Engineer: This site on a bacterial ribose-5-phosphate isomerase mixes exposed hydrophobic side chains with charges of both signs, across helices and loops. How does an antibody Fv cover the greasy parts without stranding the charges?

The target sequence is: MIKYSKIFIACDHAGLELKNFLIKSNPKIKFEDLGTNTDESVDYPDFADRVAEKVSQDQHSYGVLVCGSGQGMAMRANKYQNIRAALTWSEEVAKLSRQHNNANILVFGGRLTDHKLASNMLNVFFSTEFEGGRHARRVEKVGSKPKC

The starting Fv, with heavy chain (HC) and light chain (LC) each numbered sequentially, is: VH: EVQLQESGPSLVKPSQTLSLTCSVTGDSIDFYFSSWIRKFPGNKLEYMGYIFYGLDPYYHPSLKSRISITRDTSKNQYYLQLNSVTTEDTATYYCARGRTHYWGQGTSVTVSS VL: DIVLTQSPATLSVTPGDSVSLSCRASQSVDSELHWYQQKSHESPRLLIKYASTLFSGIPSRFSGSGSGTDFTLSINSVETEDFGMYFCQQHYGRTKTFGGGTKLEIK

The predicted pose of the binder on its target:
């Protein structure tokens, strides 16, 4: 396990089953669950914001986001300058997002991702250190404000 | 793969409590919505409610005063109780899981004196 | 409750015909709509999830379309095994209501 202060987790209604599976199947991880926790249709950007804001405030905090496809969660979270949200679909992608990209938020599509595979990706993500070196400068450019 | 099987009485007298069991094999119930649905004579389907980890159970408003859905994760089973039944509760009862993706075979229940 | 109105109530066709079944919701359900088939003496079988996604193991002659309030299940070249009841169900609300069904029968 990497060293961390907190791991925040959130979903929209489409991610409820996967979110709760991940929490219960990984009891060694102390998740802070930021919702949703109702079976009512909700807007995923609100929950992406909850996690992204918390992770932005603490460089030793990380996040997990789940929506239907994962695309909207990743797009919204990546609007935050200090967030590097990685939409993942394999253990290799989860590993590389940490090793090379210093991802701080892991994103799944709750309608599209096998639950056991998602748990494996979660464990790979939080067991993988950032390599630094040649990747550090590129990661800094990813986080810099683009010229509009 | 995932299989669901309903069990319980096929005949219940008016004013009694109907108790049904859904037995699930092939996967744990802990991580999926667990629902009860019934089909009345005349092919009308009614969603009765669900239980899901981390949420309070939800019940159809018309049934809220007399329905209970519970579960026992150690047995991988969940249960329906319907109190004070009438002949209008005669139906085929189904359990379903995972946002009703998988259904049991159904159990026919008649409420008659 | 969100009311789902299915039409027609009965559809009589010959094997090989292509058909469309309608489900109309009383309010928008976004794409939170599922389609089921139920043959005599069987439990419902999921065909289409989330309006348009074909469920695993379902023949490609089935397809779904629509969003909001108007939804369609299409069967391209009906086979004899396709006769039976078809239901829509919405998952937008907490009460996951069903439509009244369409009976697909042989002409």

Analyst: The structures and effects I describe come from prediction rather than measurement, and real binding may differ.

Engineer: In your opinion, does HC p.Asp30Arg/p.Phe31Ile/p.Phe33Tyr/p.Phe52Tyr push predicted affinity up or down?

Analyst: Far down. In CDR-H1, Asp30 pairs with target Lys24, Phe31 rests on target Phe21 and Lys24, and Phe33 covers target Leu16, Glu17 and Asp39. Phe52 in CDR-H2 meets target Leu16, Glu17 and Asn20. The candidate cannot be placed reliably. Arginine may repel Lys24, but no swap can be singled out.

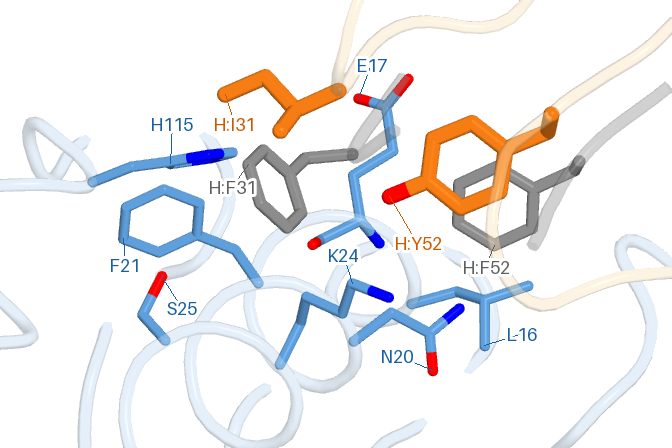
HC p.Phe31Ile/p.Phe52Tyr near target Leu16, Glu17, Phe21 and Lys24, with old side chains gray, new ones orange and target residues blue. Dashes in these pictures mark polar contacts in a single prediction; the description keeps to bonds found in a majority of the models.

Engineer: Does HC p.Phe31Tyr/p.Phe52Arg/p.Leu55Lys with LC p.Glu32Gln weaken or strengthen modelled binding?

Analyst: Weakens it greatly, leaving no dependable binding geometry. Charges replace hydrophobic HC Phe52 and Leu55, the latter a CDR-H2 residue lying against target Asn37 and Thr38. In CDR-L1, Glu32 hydrogen-bonds to target His13 and forms a salt bridge with target Arg111, which neutral glutamine cannot reproduce.

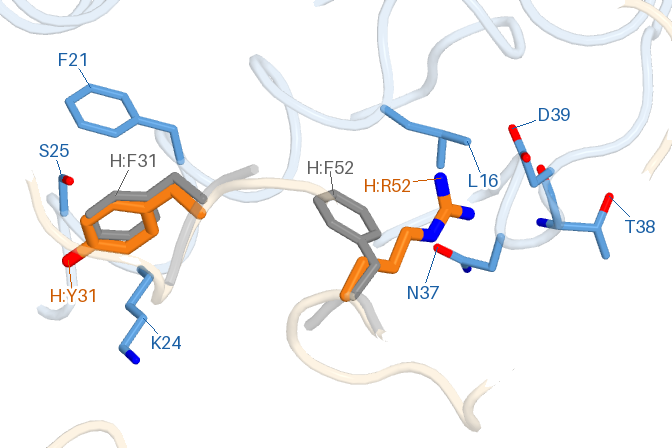
HC p.Phe31Tyr/p.Phe52Arg laid onto the earlier pose, near target Leu16, Phe21, Lys24 and Asp39.

Engineer: What does HC p.Tyr32Gln/p.Phe33Arg with LC p.Tyr50Gln/p.Lys96Tyr do to the computed strength of the complex?

Analyst: Weakens it sharply, and its arrangement becomes uncertain. Besides HC Phe33, this removes HC Tyr32, which touches target Glu17 and hydrogen-bonds to target His115, and CDR-L2 Tyr50, which lies against target Arg111. The salt bridge from CDR-L3 Lys96 to target Asp39 goes too, so any of these losses could matter.

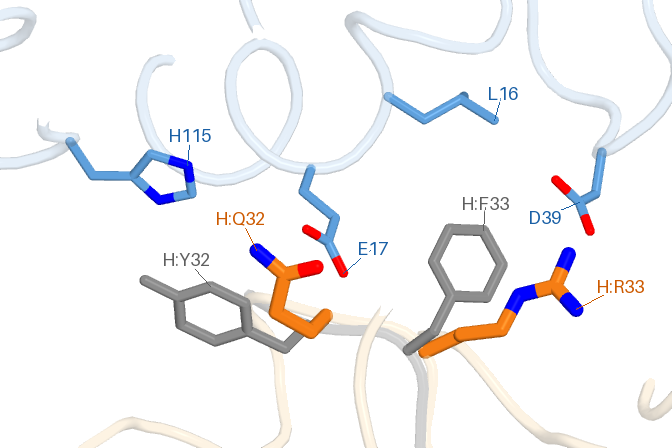
HC p.Tyr32Gln/p.Phe33Arg laid onto the earlier pose, beside target Leu16, Glu17, Asp39 and His115.

Engineer: What does HC p.Phe52Arg alone do to predicted affinity?

Analyst: Lowers it steeply, with no trustworthy placement. Despite the acids nearby, the ring's fit over target Leu16 and Glu17 seems to matter more than a positive charge. This swap could by itself account for the earlier drop that included it.

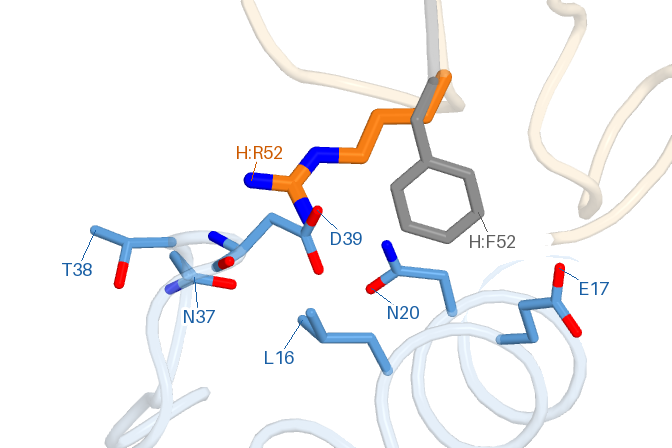
HC p.Phe52Arg laid onto the earlier pose, near target Leu16, Glu17 and Asn20.

Engineer: Would you expect LC p.Ser31Asp to move affinity up or down?

Analyst: Up. Ser31 in CDR-L1 has no consistent partner, whereas aspartate forms a salt bridge with target Arg111, joining LC Glu32. Arginine's broad charged group can serve neighboring carboxylates, and no existing contact at this position is sacrificed, which probably explains the gain. This becomes the current lead.

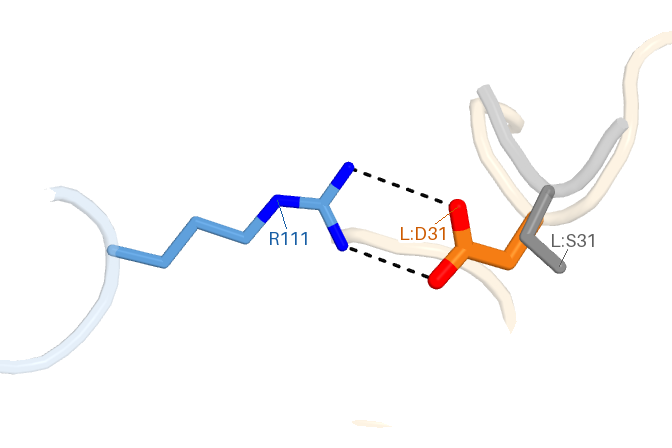
LC p.Ser31Asp beside target Arg111.

Engineer: Does HC p.Phe33Gln/p.Tyr50Met/p.Leu55Gln with LC p.Tyr50Glu weaken or strengthen predicted binding?

Analyst: Weakens it greatly, and the model finds no convincing fit. The rings of HC Phe33 and CDR-H2 Tyr50 leave target Asp39, and HC Leu55 turns polar. LC Glu50 offers target Arg111 another acid, but at the cost of a ring. Lost packing is a plausible shared cause.

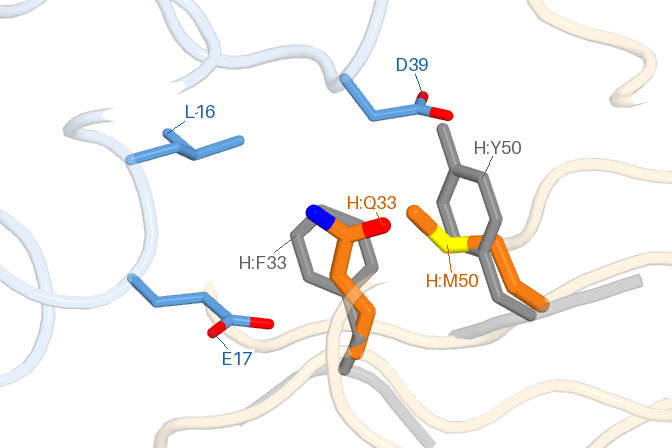
HC p.Phe33Gln/p.Tyr50Met near target Leu16, Glu17 and Asp39.

Engineer: What does HC p.Asp30Glu/p.Thr100Asp/p.His101Met with LC p.Arg94Ala do to the modelled complex?

Analyst: Strengthens it, and all these swaps enter the current lead. In the preceding lead, HC Asp30 touches target Lys24 and makes a backbone hydrogen bond with target Asn20; Glu30 only grazes Lys24. CDR-H3 positions 100 and 101 have no lasting contact before or after, and CDR-L3 Ala94 gives up a salt bridge to target Glu40.

Elsewhere, HC Phe31 gains contact with Asn20 and HC Tyr50 hydrogen-bonds to target Asp39, while HC Tyr53 leaves Lys24. The loops may settle better, but the contacts do not clearly explain the gain.

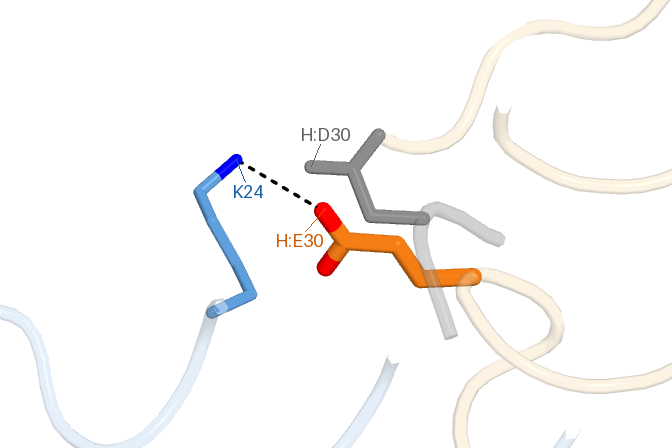
HC p.Asp30Glu beside target Lys24.

Engineer: What does HC p.Phe33Ile do to computed affinity?

Analyst: Lowers it. Isoleucine keeps the backbone hydrogen bond with target Glu17 and contact with Asp39, but no longer presses against Leu16 and Glu17. Neighbors shift too: HC Arg99 loses its hydrogen bond to the target His13 backbone, and LC Tyr92 gains a backbone bond with target Ser41. A branched hydrophobic group apparently cannot fill the space of the flat ring.

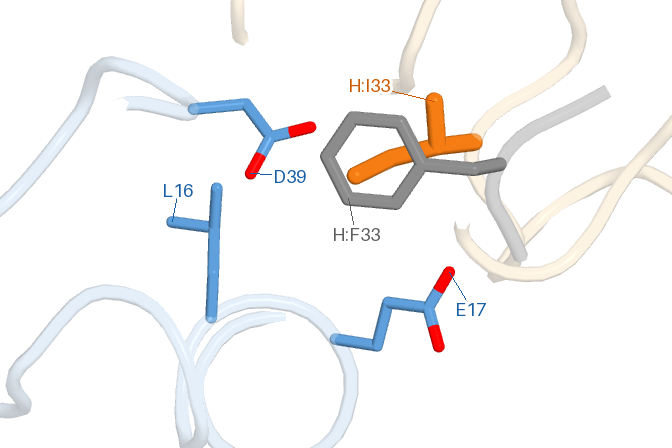
HC p.Phe33Ile beside target Leu16, Glu17 and Asp39.

Engineer: What's your view on HC p.Arg99Asp: predicted affinity up or down?

Analyst: Far down. Arg99 in CDR-H3 pairs with target Asp39 and hydrogen-bonds to the His13 backbone. The candidate has no reliable placement, plausibly because aspartate removes that pairing and brings negative charge toward an acidic patch.

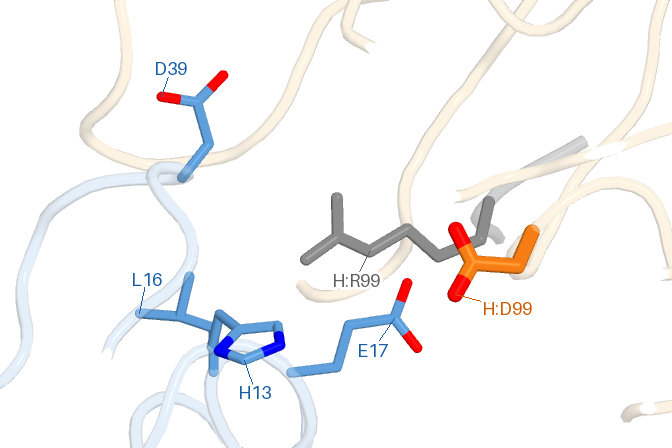
HC p.Arg99Asp near target His13, Leu16, Glu17 and Asp39.

Engineer: Does HC p.Glu30Asp weaken or strengthen modelled binding?

Analyst: Weakens it. Restoring aspartate turns a glancing contact into a salt bridge with target Lys24, yet CDR-H2 Tyr53 loses contact with target Asn20. An exposed ion pair competes with water and may not repay that loss. Glu30 stays, so a visible salt bridge is no guarantee of improvement.

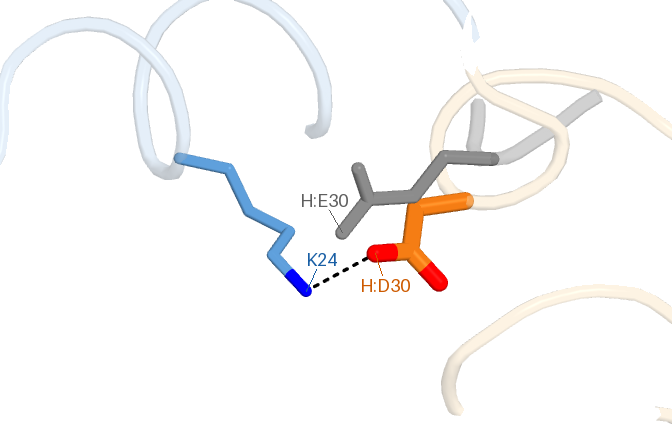
HC p.Glu30Asp beside target Lys24.

Engineer: What does HC p.Phe31Tyr alone do to the predicted strength of the complex?

Analyst: Weakens it. Tyrosine still lies against target Phe21 and Lys24, but both it and HC Tyr53 lose touch with target Asn20. The added hydroxyl gains no hydrogen bond and may nudge the ring out of place.

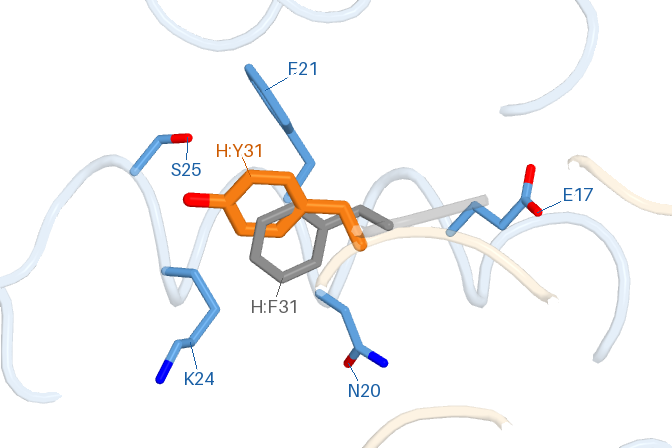
HC p.Phe31Tyr near target Asn20, Phe21 and Lys24.

Engineer: What does HC p.Tyr50Lys/p.Phe52Lys/p.Gly98Arg with LC p.Tyr92His do to expected affinity?

Analyst: Lowers it drastically, with no credible docking. The lysines displace rings on target Asp39, Leu16 and Glu17. Arginine adds bulk where CDR-H3 Gly98 just brushes Glu17, and histidine shrinks the CDR-L3 ring resting on target Ser41. As with HC Arg52, positive charge seems a poor substitute for fit, though these swaps are inseparable.

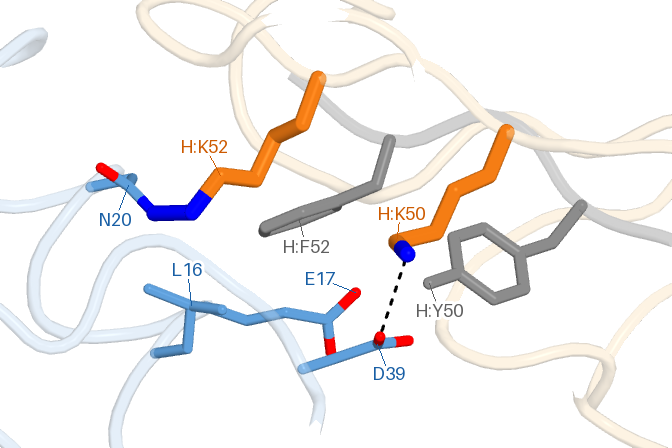
HC p.Tyr50Lys/p.Phe52Lys near target Leu16, Glu17, Asn20 and Asp39.

Engineer: Do you think HC p.Phe31Tyr/p.Tyr50Asn/p.Tyr53Leu with LC p.Tyr50Asp sends computed affinity up or down?

Analyst: Far down, and its position on the target is unresolved. HC Tyr31 is already unfavorable alone, and this candidate also removes the rings facing target Asp39, Asn20 and Arg111. The smaller replacements probably leave gaps.

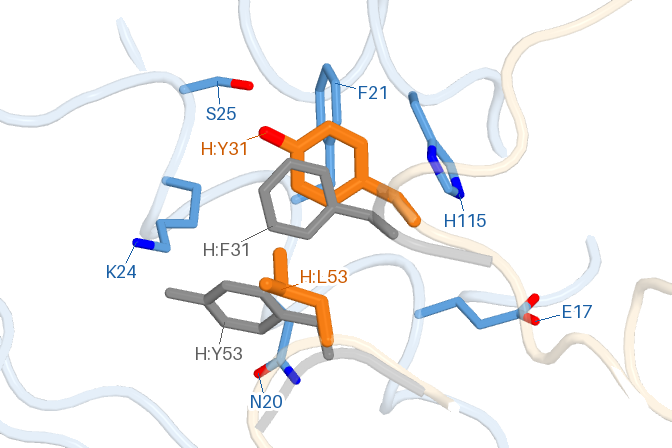
HC p.Phe31Tyr/p.Tyr53Leu near target Asn20, Phe21 and Lys24.

Engineer: Does HC p.Arg99Tyr weaken or strengthen predicted binding?

Analyst: Weakens it greatly. Tyrosine keeps a hydrogen bond to the target His13 backbone and leans on Glu17, but loses the salt bridge with Asp39. Since both acidic and neutral replacements fare badly, arginine's positive charge appears important.

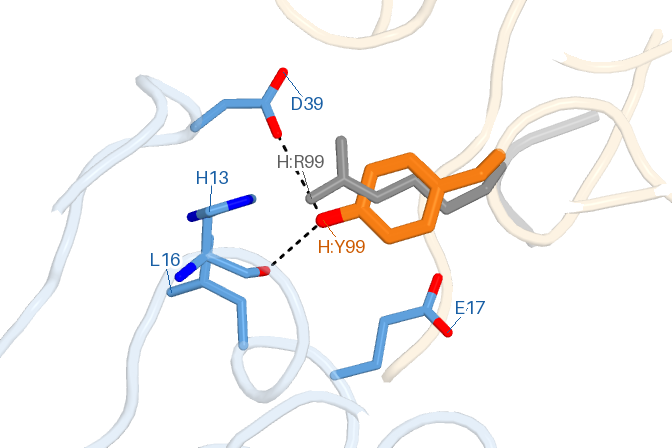
HC p.Arg99Tyr near target His13, Glu17 and Asp39.

Engineer: Which design comes out best, and what does this target want?

Analyst: The best carries HC p.Asp30Glu/p.Thr100Asp/p.His101Met and LC p.Ser31Asp/p.Arg94Ala. It is predicted to bind far better than the start, with moderate confidence in the interface.

Its sequence is: VH: EVQLQESGPSLVKPSQTLSLTCSVTGDSIEFYFSSWIRKFPGNKLEYMGYIFYGLDPYYHPSLKSRISITRDTSKNQYYLQLNSVTTEDTATYYCARGRDMYWGQGTSVTVSS VL: DIVLTQSPATLSVTPGDSVSLSCRASQSVDDELHWYQQKSHESPRLLIKYASTLFSGIPSRFSGSGSGTDFTLSINSVETEDFGMYFCQQHYGATKTFGGGTKLEIK

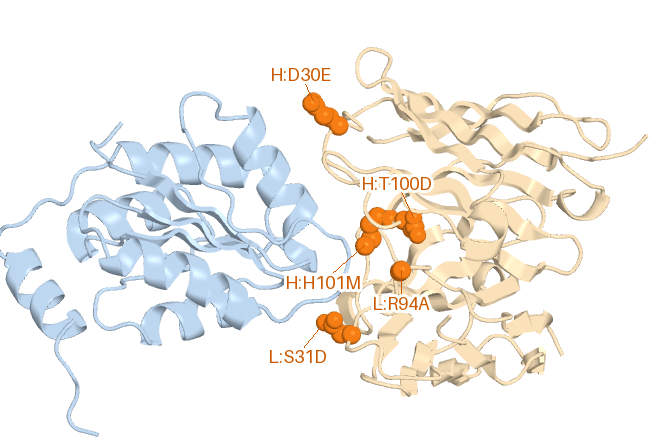
The final complex, with the target pale blue, the binder pale orange and side chains that differ from the start as orange spheres.

Analyst: The predictions favor phenylalanines at HC 31, 33 and 52, covering the target helix from Leu16 to Lys24. They favor HC Arg99 facing target Asp39, and LC Asp31 joining Glu32 at target Arg111. At HC 30, glutamate is preferred to aspartate.

HC Tyr32, Tyr50, Tyr53 and Leu55, with LC Tyr50, Tyr92 and Lys96, complete the modelled interface, though none is swapped alone. The predictions argue against trading the central rings for charged or smaller side chains, adding a hydroxyl at HC 31, or removing the positive charge at HC 99.